# A minibinder against a DUF1830 protein, variant by variant

The starting design was a 94-residue minibinder that laid two helices across the strands and neighboring loops of its target, a DUF1830 domain-containing protein from Gloeothece. Every structure and change in binding described here was computed, not measured.

Target sequence: MTQIFSPPGTDTSQQILCCYCNDTEQTIIARITNLNQRDCERVIFPKECFFFNVPPDAKLEIYRQSIIGVIEDVIPCVELQTS

Starting design: GEEEEEEEELTKENIRFNIRFLFLMLRYFLNGDPTDSSDVEDIFSEYDYESYDVEDIERIFREAAERIRDEEKRRQFSRMVDNTIRLLRKYKKR

Co-folded model of the target and the binder:
Amino acid sequence: MTQIFSPPGTDTSQQILCCYCNDTEQTIIARITNLNQRDCERVIFPKECFFFNVPPDAKLEIYRQSIIGVIEDVIPCVELQTS
Amino acid sequence: GEEEEEEEELTKENIRFNIRFLFLMLRYFLNGDPTDSSDVEDIFSEYDYESYDVEDIERIFREAAERIRDEEKRRQFSRMVDNTIRLLRKYKKR
């Protein structure tokens, strides 16, 4: 089944379940930011979905390579909430 | 004017950002151990991004790519290097 990432030290806060799917053919970097601790970083392989539990104020920063350079997309995690 | 300085700094930030992306990818493809890529990090920590040498950057990352044992991951990283080098040549100034 699906593995769900939860940043360390956030297990007592209200959390939302989020999903971000890498619909590209390249490996991308995802950073979870605006936490009450250090940012969390991981890779998302092509066509894989990243499921994670974070506080509602968290943000997901996506870095992907494009023909014009590396693009950064900052997404409020509430926009990625699945449930 | 200040517009020219902002464009030049944005260009420098783009170069640094693209090289950092390659470094982060290298680290992850080498199982996330900082010691496996620390020599590349040291090179770029002192690098002069205003006078970057595209051929030198390519050589450094091509050699680092040989450390990635998984063939598919190595091929993917090499493609990322290709894309970055193409971009750096486009932005090169004389």

On binder helix 1, F17, F21, L24 and M25 covered a largely hydrophobic surface around target I29, Y63 and V70, while Y28 and F29 reached target V43 and F45, respectively. Helix 4 made a more polar connection: its Q76 hydrogen-bonded to target T27, and its N83, T84 and M80 backbone to target Q65. This was the first working design, and all replacements were made in the binder.

## 1. E8R and Q76Y

The variant with E8R and Q76Y ranked lower than the starting design. Binder E8 had no lasting contact with the target, whereas Q76 hydrogen-bonded to target T27. Losing that bond was a plausible cost, but the new complex was too uncertain to inspect.

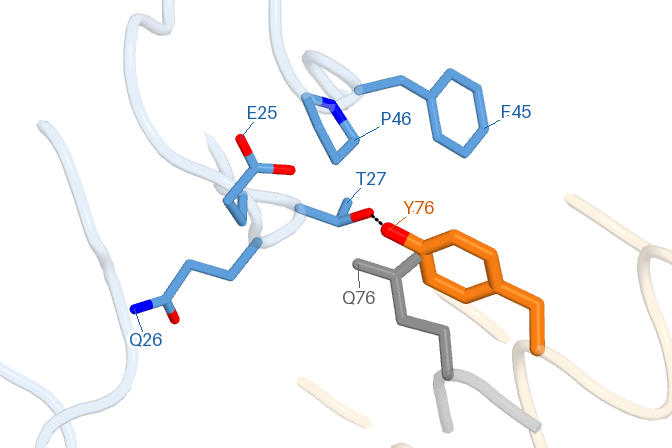
Q76Y near target T27, F45 and P46, with the old side chain gray, the new one orange and target residues blue. Only one of the repeated predictions is pictured each time, with dashes for its possible hydrogen bonds; the description keeps to bonds found in a majority of the models.

## 2. M80L and L87V

Predicted affinity increased with M80L and L87V, both on helix 4. Leucine kept methionine's backbone hydrogen bond to target Q65, though it no longer touched target T27 in this model. Valine kept leucine's contact with target I68 and added G69. Compact side chains may have fitted this edge of the site better, but their effects were not separated. Both entered the working design.

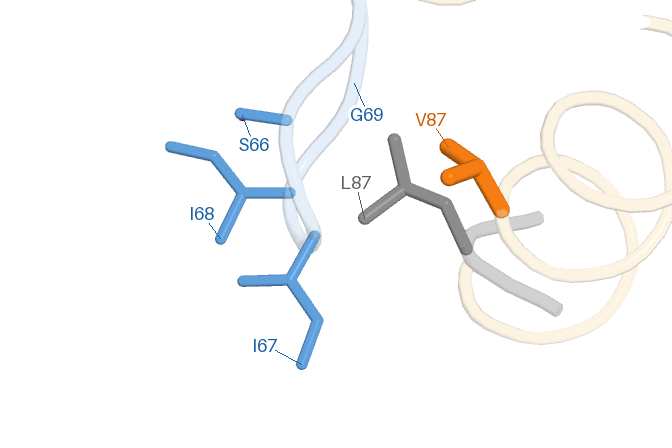
L87V beside the target loop from S66 to G69.

## 3. L24R and K90R

L24R with K90R gave a better predicted binder. On helix 1, R24 still lay against target I29 and added a salt bridge to target E41, despite the nearby positive charge of target R31. Arginine can serve both partners, having a hydrocarbon stem and a charged tip. On helix 4, R90 grazed target I67, where lysine had made no regular contact. Binder Y28 lost its backbone bond to target E41 and its contact with R42, yet the pair was carried forward.

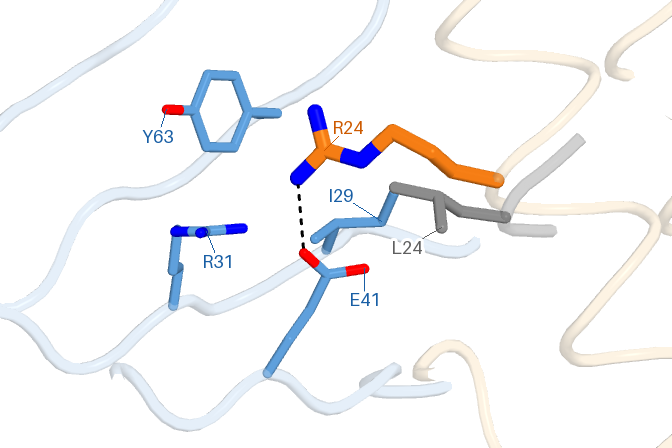
L24R among target I29, R31, E41 and Y63.

## 4. F29R and R79M

With F29R and R79M, computed binding went down sharply. Binder F29 had rested against target T27 and F45, while R79 only brushed target E25. The variant could not be placed reliably, so it remained an inference that a charge suited this patch less than an aromatic ring.

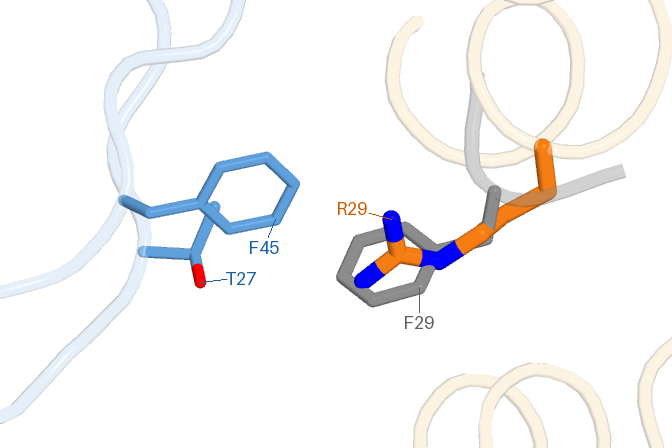
F29R next to target T27 and F45.

## 5. Q76H

The Q76H variant was predicted to bind more weakly. Histidine preserved glutamine's contact with target P46 but lost the hydrogen bond to target T27. This lone replacement suggested that the flexible amide reached the threonine in a way the stiffer ring could not.

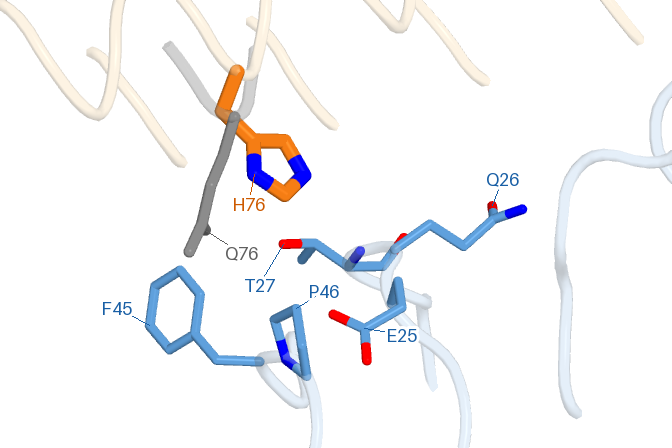
Q76H with target T27, F45 and P46.

## 6. F17Q and P34Y

F17Q and P34Y left predicted affinity about the same, and neither was kept. Binder F17 had covered target Y63 and V70, whereas glutamine scarcely reached V70. In a binder loop, position 34 traded contact with target E41 for target F5. Either both changes mattered little or they offset each other.

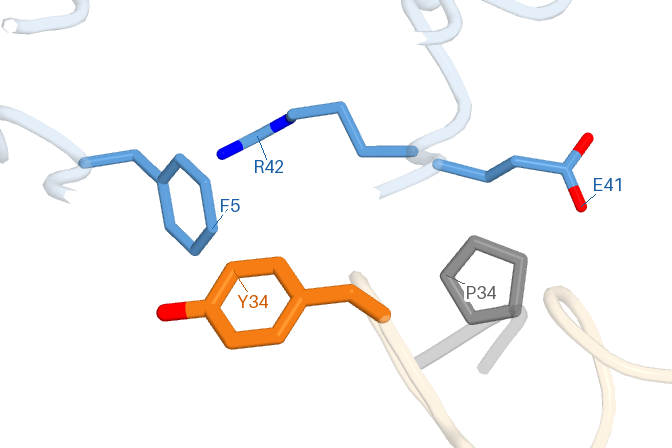
P34Y near target F5, E41 and R42, with the old binder laid onto the new pose.

## 7. E2Q

E2Q ranked about level with the working design and was not adopted. Neither side chain at this early position in helix 1 engaged the target consistently, which probably explained why removing the charge did so little.

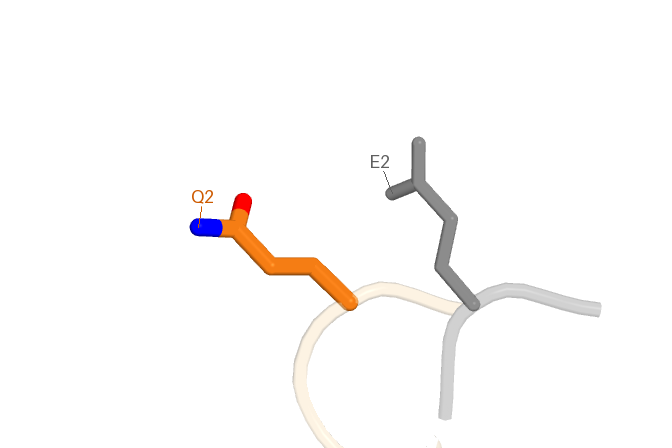
E2Q, with no target residue near enough to draw.

## 8. Q76Y and V87W

Combining Q76Y and V87W produced a much poorer predicted binder, with no dependable model of the complex. Binder Q76 had engaged target T27 and P46, and V87 had nestled against target I68 and G69. Large rings at either position may have crowded helix 4 away from these loops.

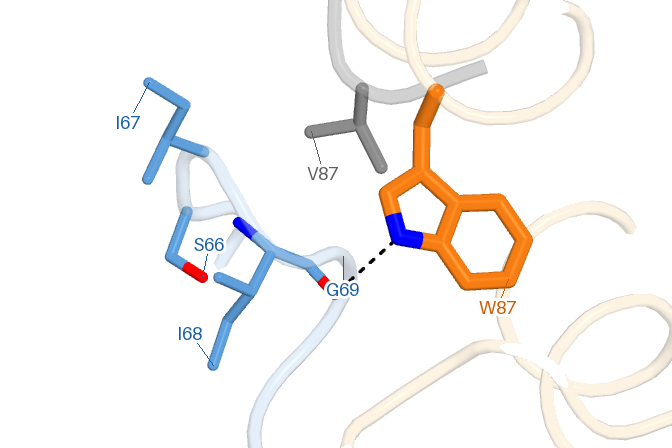
V87W beside target S66, I67, I68 and G69.

## 9. M25R and Q76S

Predicted affinity decreased steeply with M25R and Q76S. Binder M25 had lain across target T27, I28 and I29, and Q76 had bonded to target T27. The new contacts could not be established, but arginine may have brought charge onto a mostly nonpolar surface, and serine may have been too short for the bond.

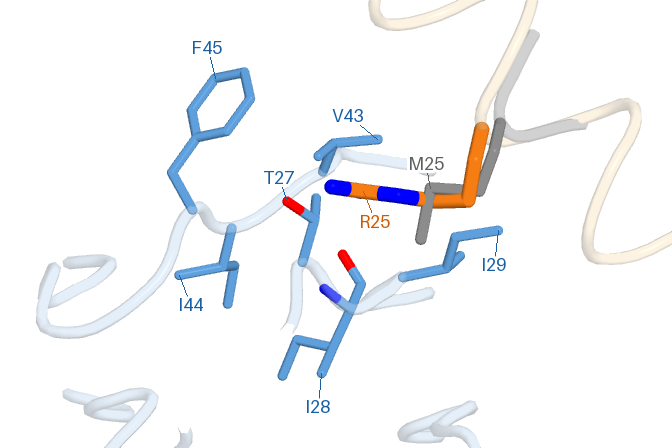
M25R near target T27, I28, I29 and V43, with the variant laid onto the earlier design's pose.

## 10. Q76H and V87I

The pairing of Q76H and V87I ranked far lower, and its position on the target was unresolved. Histidine alone had already cost the bond to target T27. The larger drop here suggested that even isoleucine's extra carbon was unwelcome beside target I68 and G69, at least in this combination.

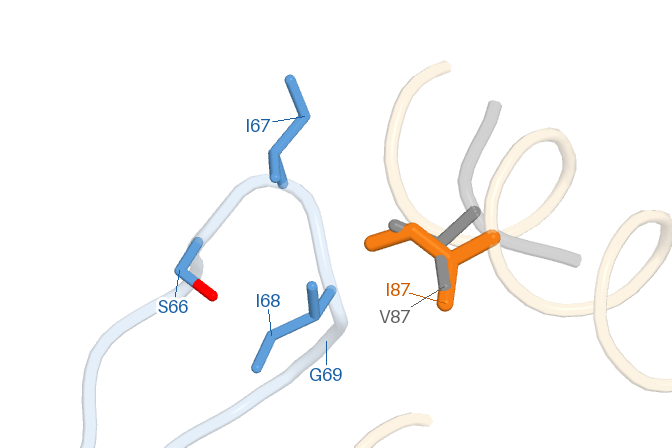
V87I facing the target loop from S66 to G69.

## 11. M25V and D70S

Computed binding went up with M25V and D70S, and both joined the working design. Of methionine's partners, valine retained only target I29, and binder F29 lost touch with target T27. Position 70, in a binder loop, had no stable target partner before or after. The contacts did not explain the gain.

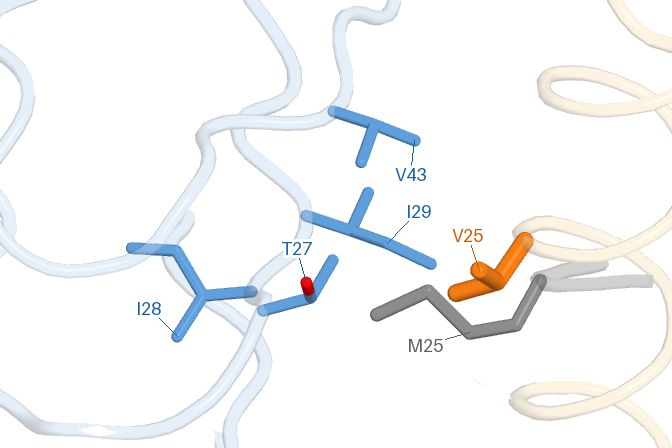
M25V with target T27, I28, I29 and V43.

## 12. N18Y and R24N

The variant carrying N18Y and R24N was predicted to bind much more weakly. Binder N18 had hydrogen-bonded to the backbone of target V70, and R24 had spanned target I29 and E41. No trustworthy arrangement emerged, but tyrosine may have been too bulky for the backbone bond, and a short, neutral asparagine could not supply the salt bridge.

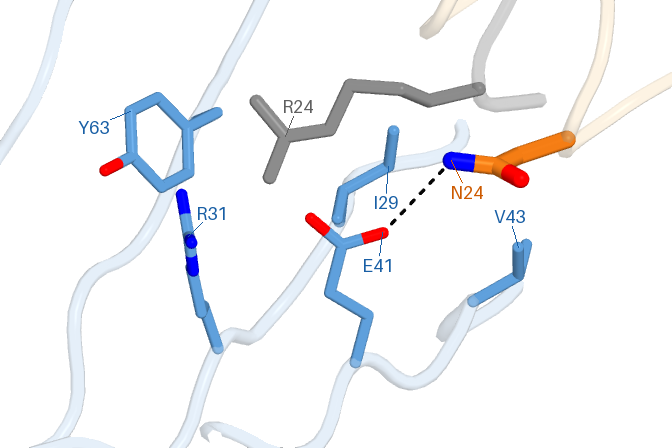
R24N near target I29, R31 and E41.

## 13. F17Y and R24F

F17Y with R24F made a poorer predicted binder. Tyrosine kept the contacts with target Y63 and V70, while F24 touched target I29, E41 and V43 without a salt bridge. Elsewhere, binder F21 gained contact with target R64, but binder E72 approached the like-charged target E48. Binder N18 and Y91 lost their bonds to the target backbone, and V87 left target I68. The added packing apparently did not repay these losses.

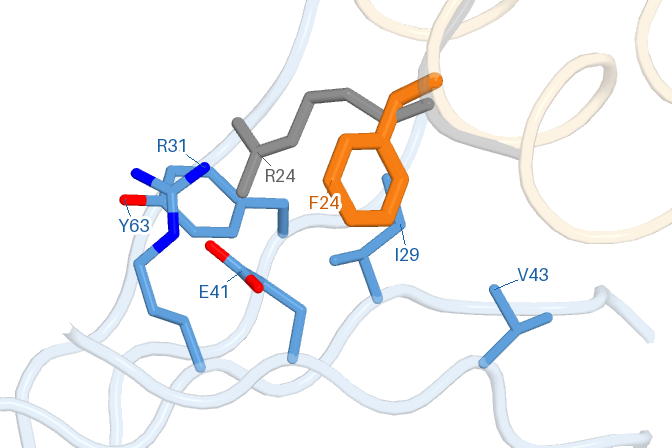
R24F among target I29, R31, E41, V43 and Y63.

## 14. E8R

E8R alone left computed binding essentially unchanged and was set aside. Neither glutamate nor arginine held a contact with the target. Although the working design had since changed, this pointed to Q76Y as the likelier cause of the drop in variant 1.

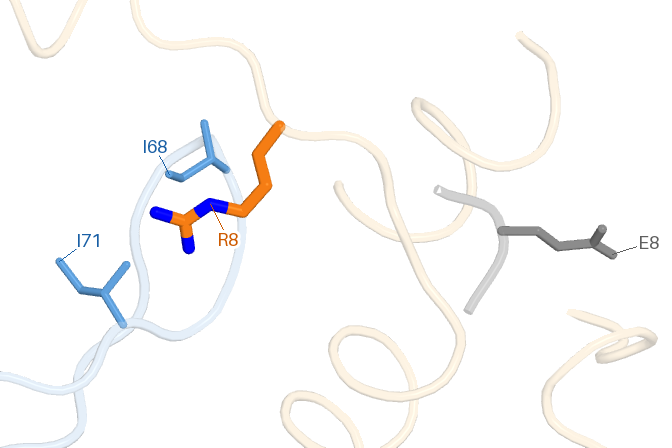
E8R with target I68 and I71, the old binder laid onto the new pose.

## 15. L80H and N83L

With L80H and N83L, predicted affinity decreased greatly. Histidine kept leucine's contacts, which by then included target T27 again, and added hydrogen bonds to target Q65 and the T27 backbone. Binder Y28 also regained its bond to the target E41 backbone. L83 still touched target Q65 but lacked asparagine's hydrogen bond. That loss, or the cost of burying a polar histidine, may have outweighed the new bonds.

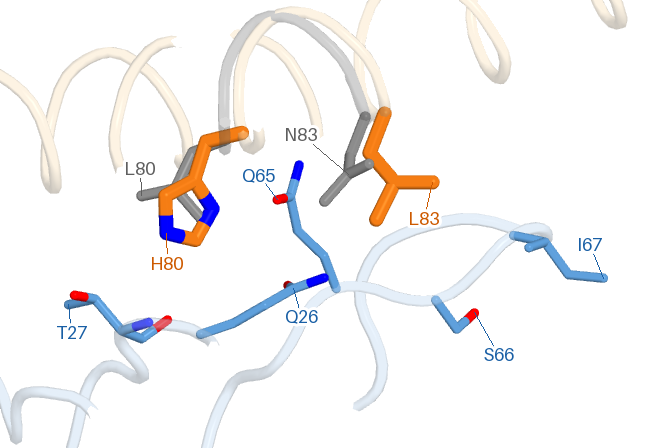
L80H and N83L around target T27 and Q65.

## 16. F17V

The F17V variant was predicted to bind more tightly and became the working design. Valine stayed against target V70 but gave up Y63, while binder Y28 gained a hydrogen bond to target R42. The smaller side chain perhaps let helix 1 settle more favorably along the strands.

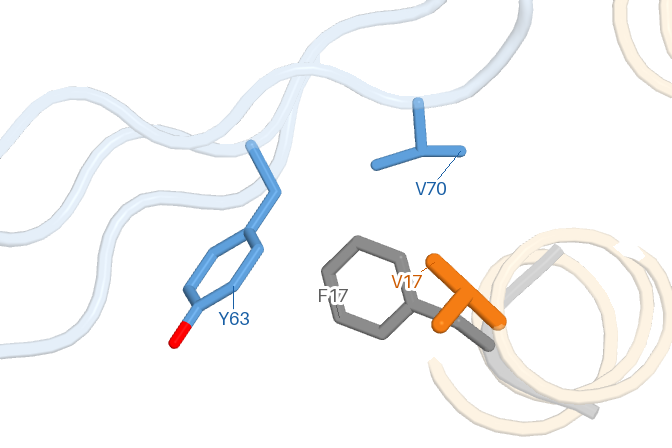
F17V beside target Y63 and V70.

## 17. T35P and Q76Y

Together, T35P and Q76Y ranked far lower, leaving the binding geometry uncertain. Binder T35, in a loop, had no persistent target contact, whereas Q76 bonded to target T27 and touched F45 and P46. Tyrosine was again the likelier cause, though proline could also have distorted the loop.

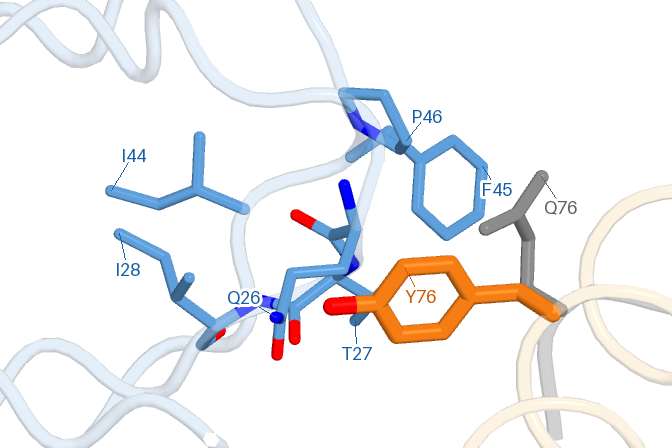
Q76Y near target T27, F45 and P46, with the variant laid onto the earlier design's pose.

## What this target wanted from a binder

The best design was variant 16, which carried F17V, L24R, M25V, D70S, M80L, L87V and K90R. It ranked far higher than the start, and its interface was predicted with confidence.

Final design: GEEEEEEEELTKENIRVNIRFLFRVLRYFLNGDPTDSSDVEDIFSEYDYESYDVEDIERIFREAAERIRSEEKRRQFSRLVDNTIRVLRRYKKR

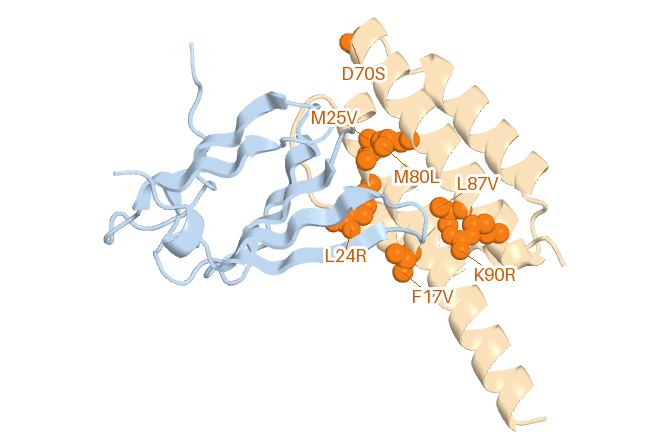
The final complex, with the target pale blue, the binder pale orange and side chains that differ from the start as orange spheres.

On binder helix 1, the predictions favored a hydrophobic face of mixed sizes. Small valines at 17 and 25 met target V70, I29 and V43, alongside the aromatic F21, Y28 and F29. Polar links flanked this face, from N18 to the target V70 backbone, R24 to target E41, and Y28 to target R42.

On helix 4, they favored glutamine at 76 for target T27, and leucine at 80 with the polar N83 and T84 around target Q65. Compact V87 sat by target G69, while R90 and Y91 bonded to the backbone of target I67 and I68. Of the retained replacements, only F17V was tested alone, so the others were supported as pairs.

The predictions argued most consistently against replacing Q76, since every variant that did so ranked lower. Paired replacements also cautioned against arginine at 25 or 29, side chains larger than valine at 87, losing the salt bridge at 24, and exchanging the polar and nonpolar roles of 80 and 83.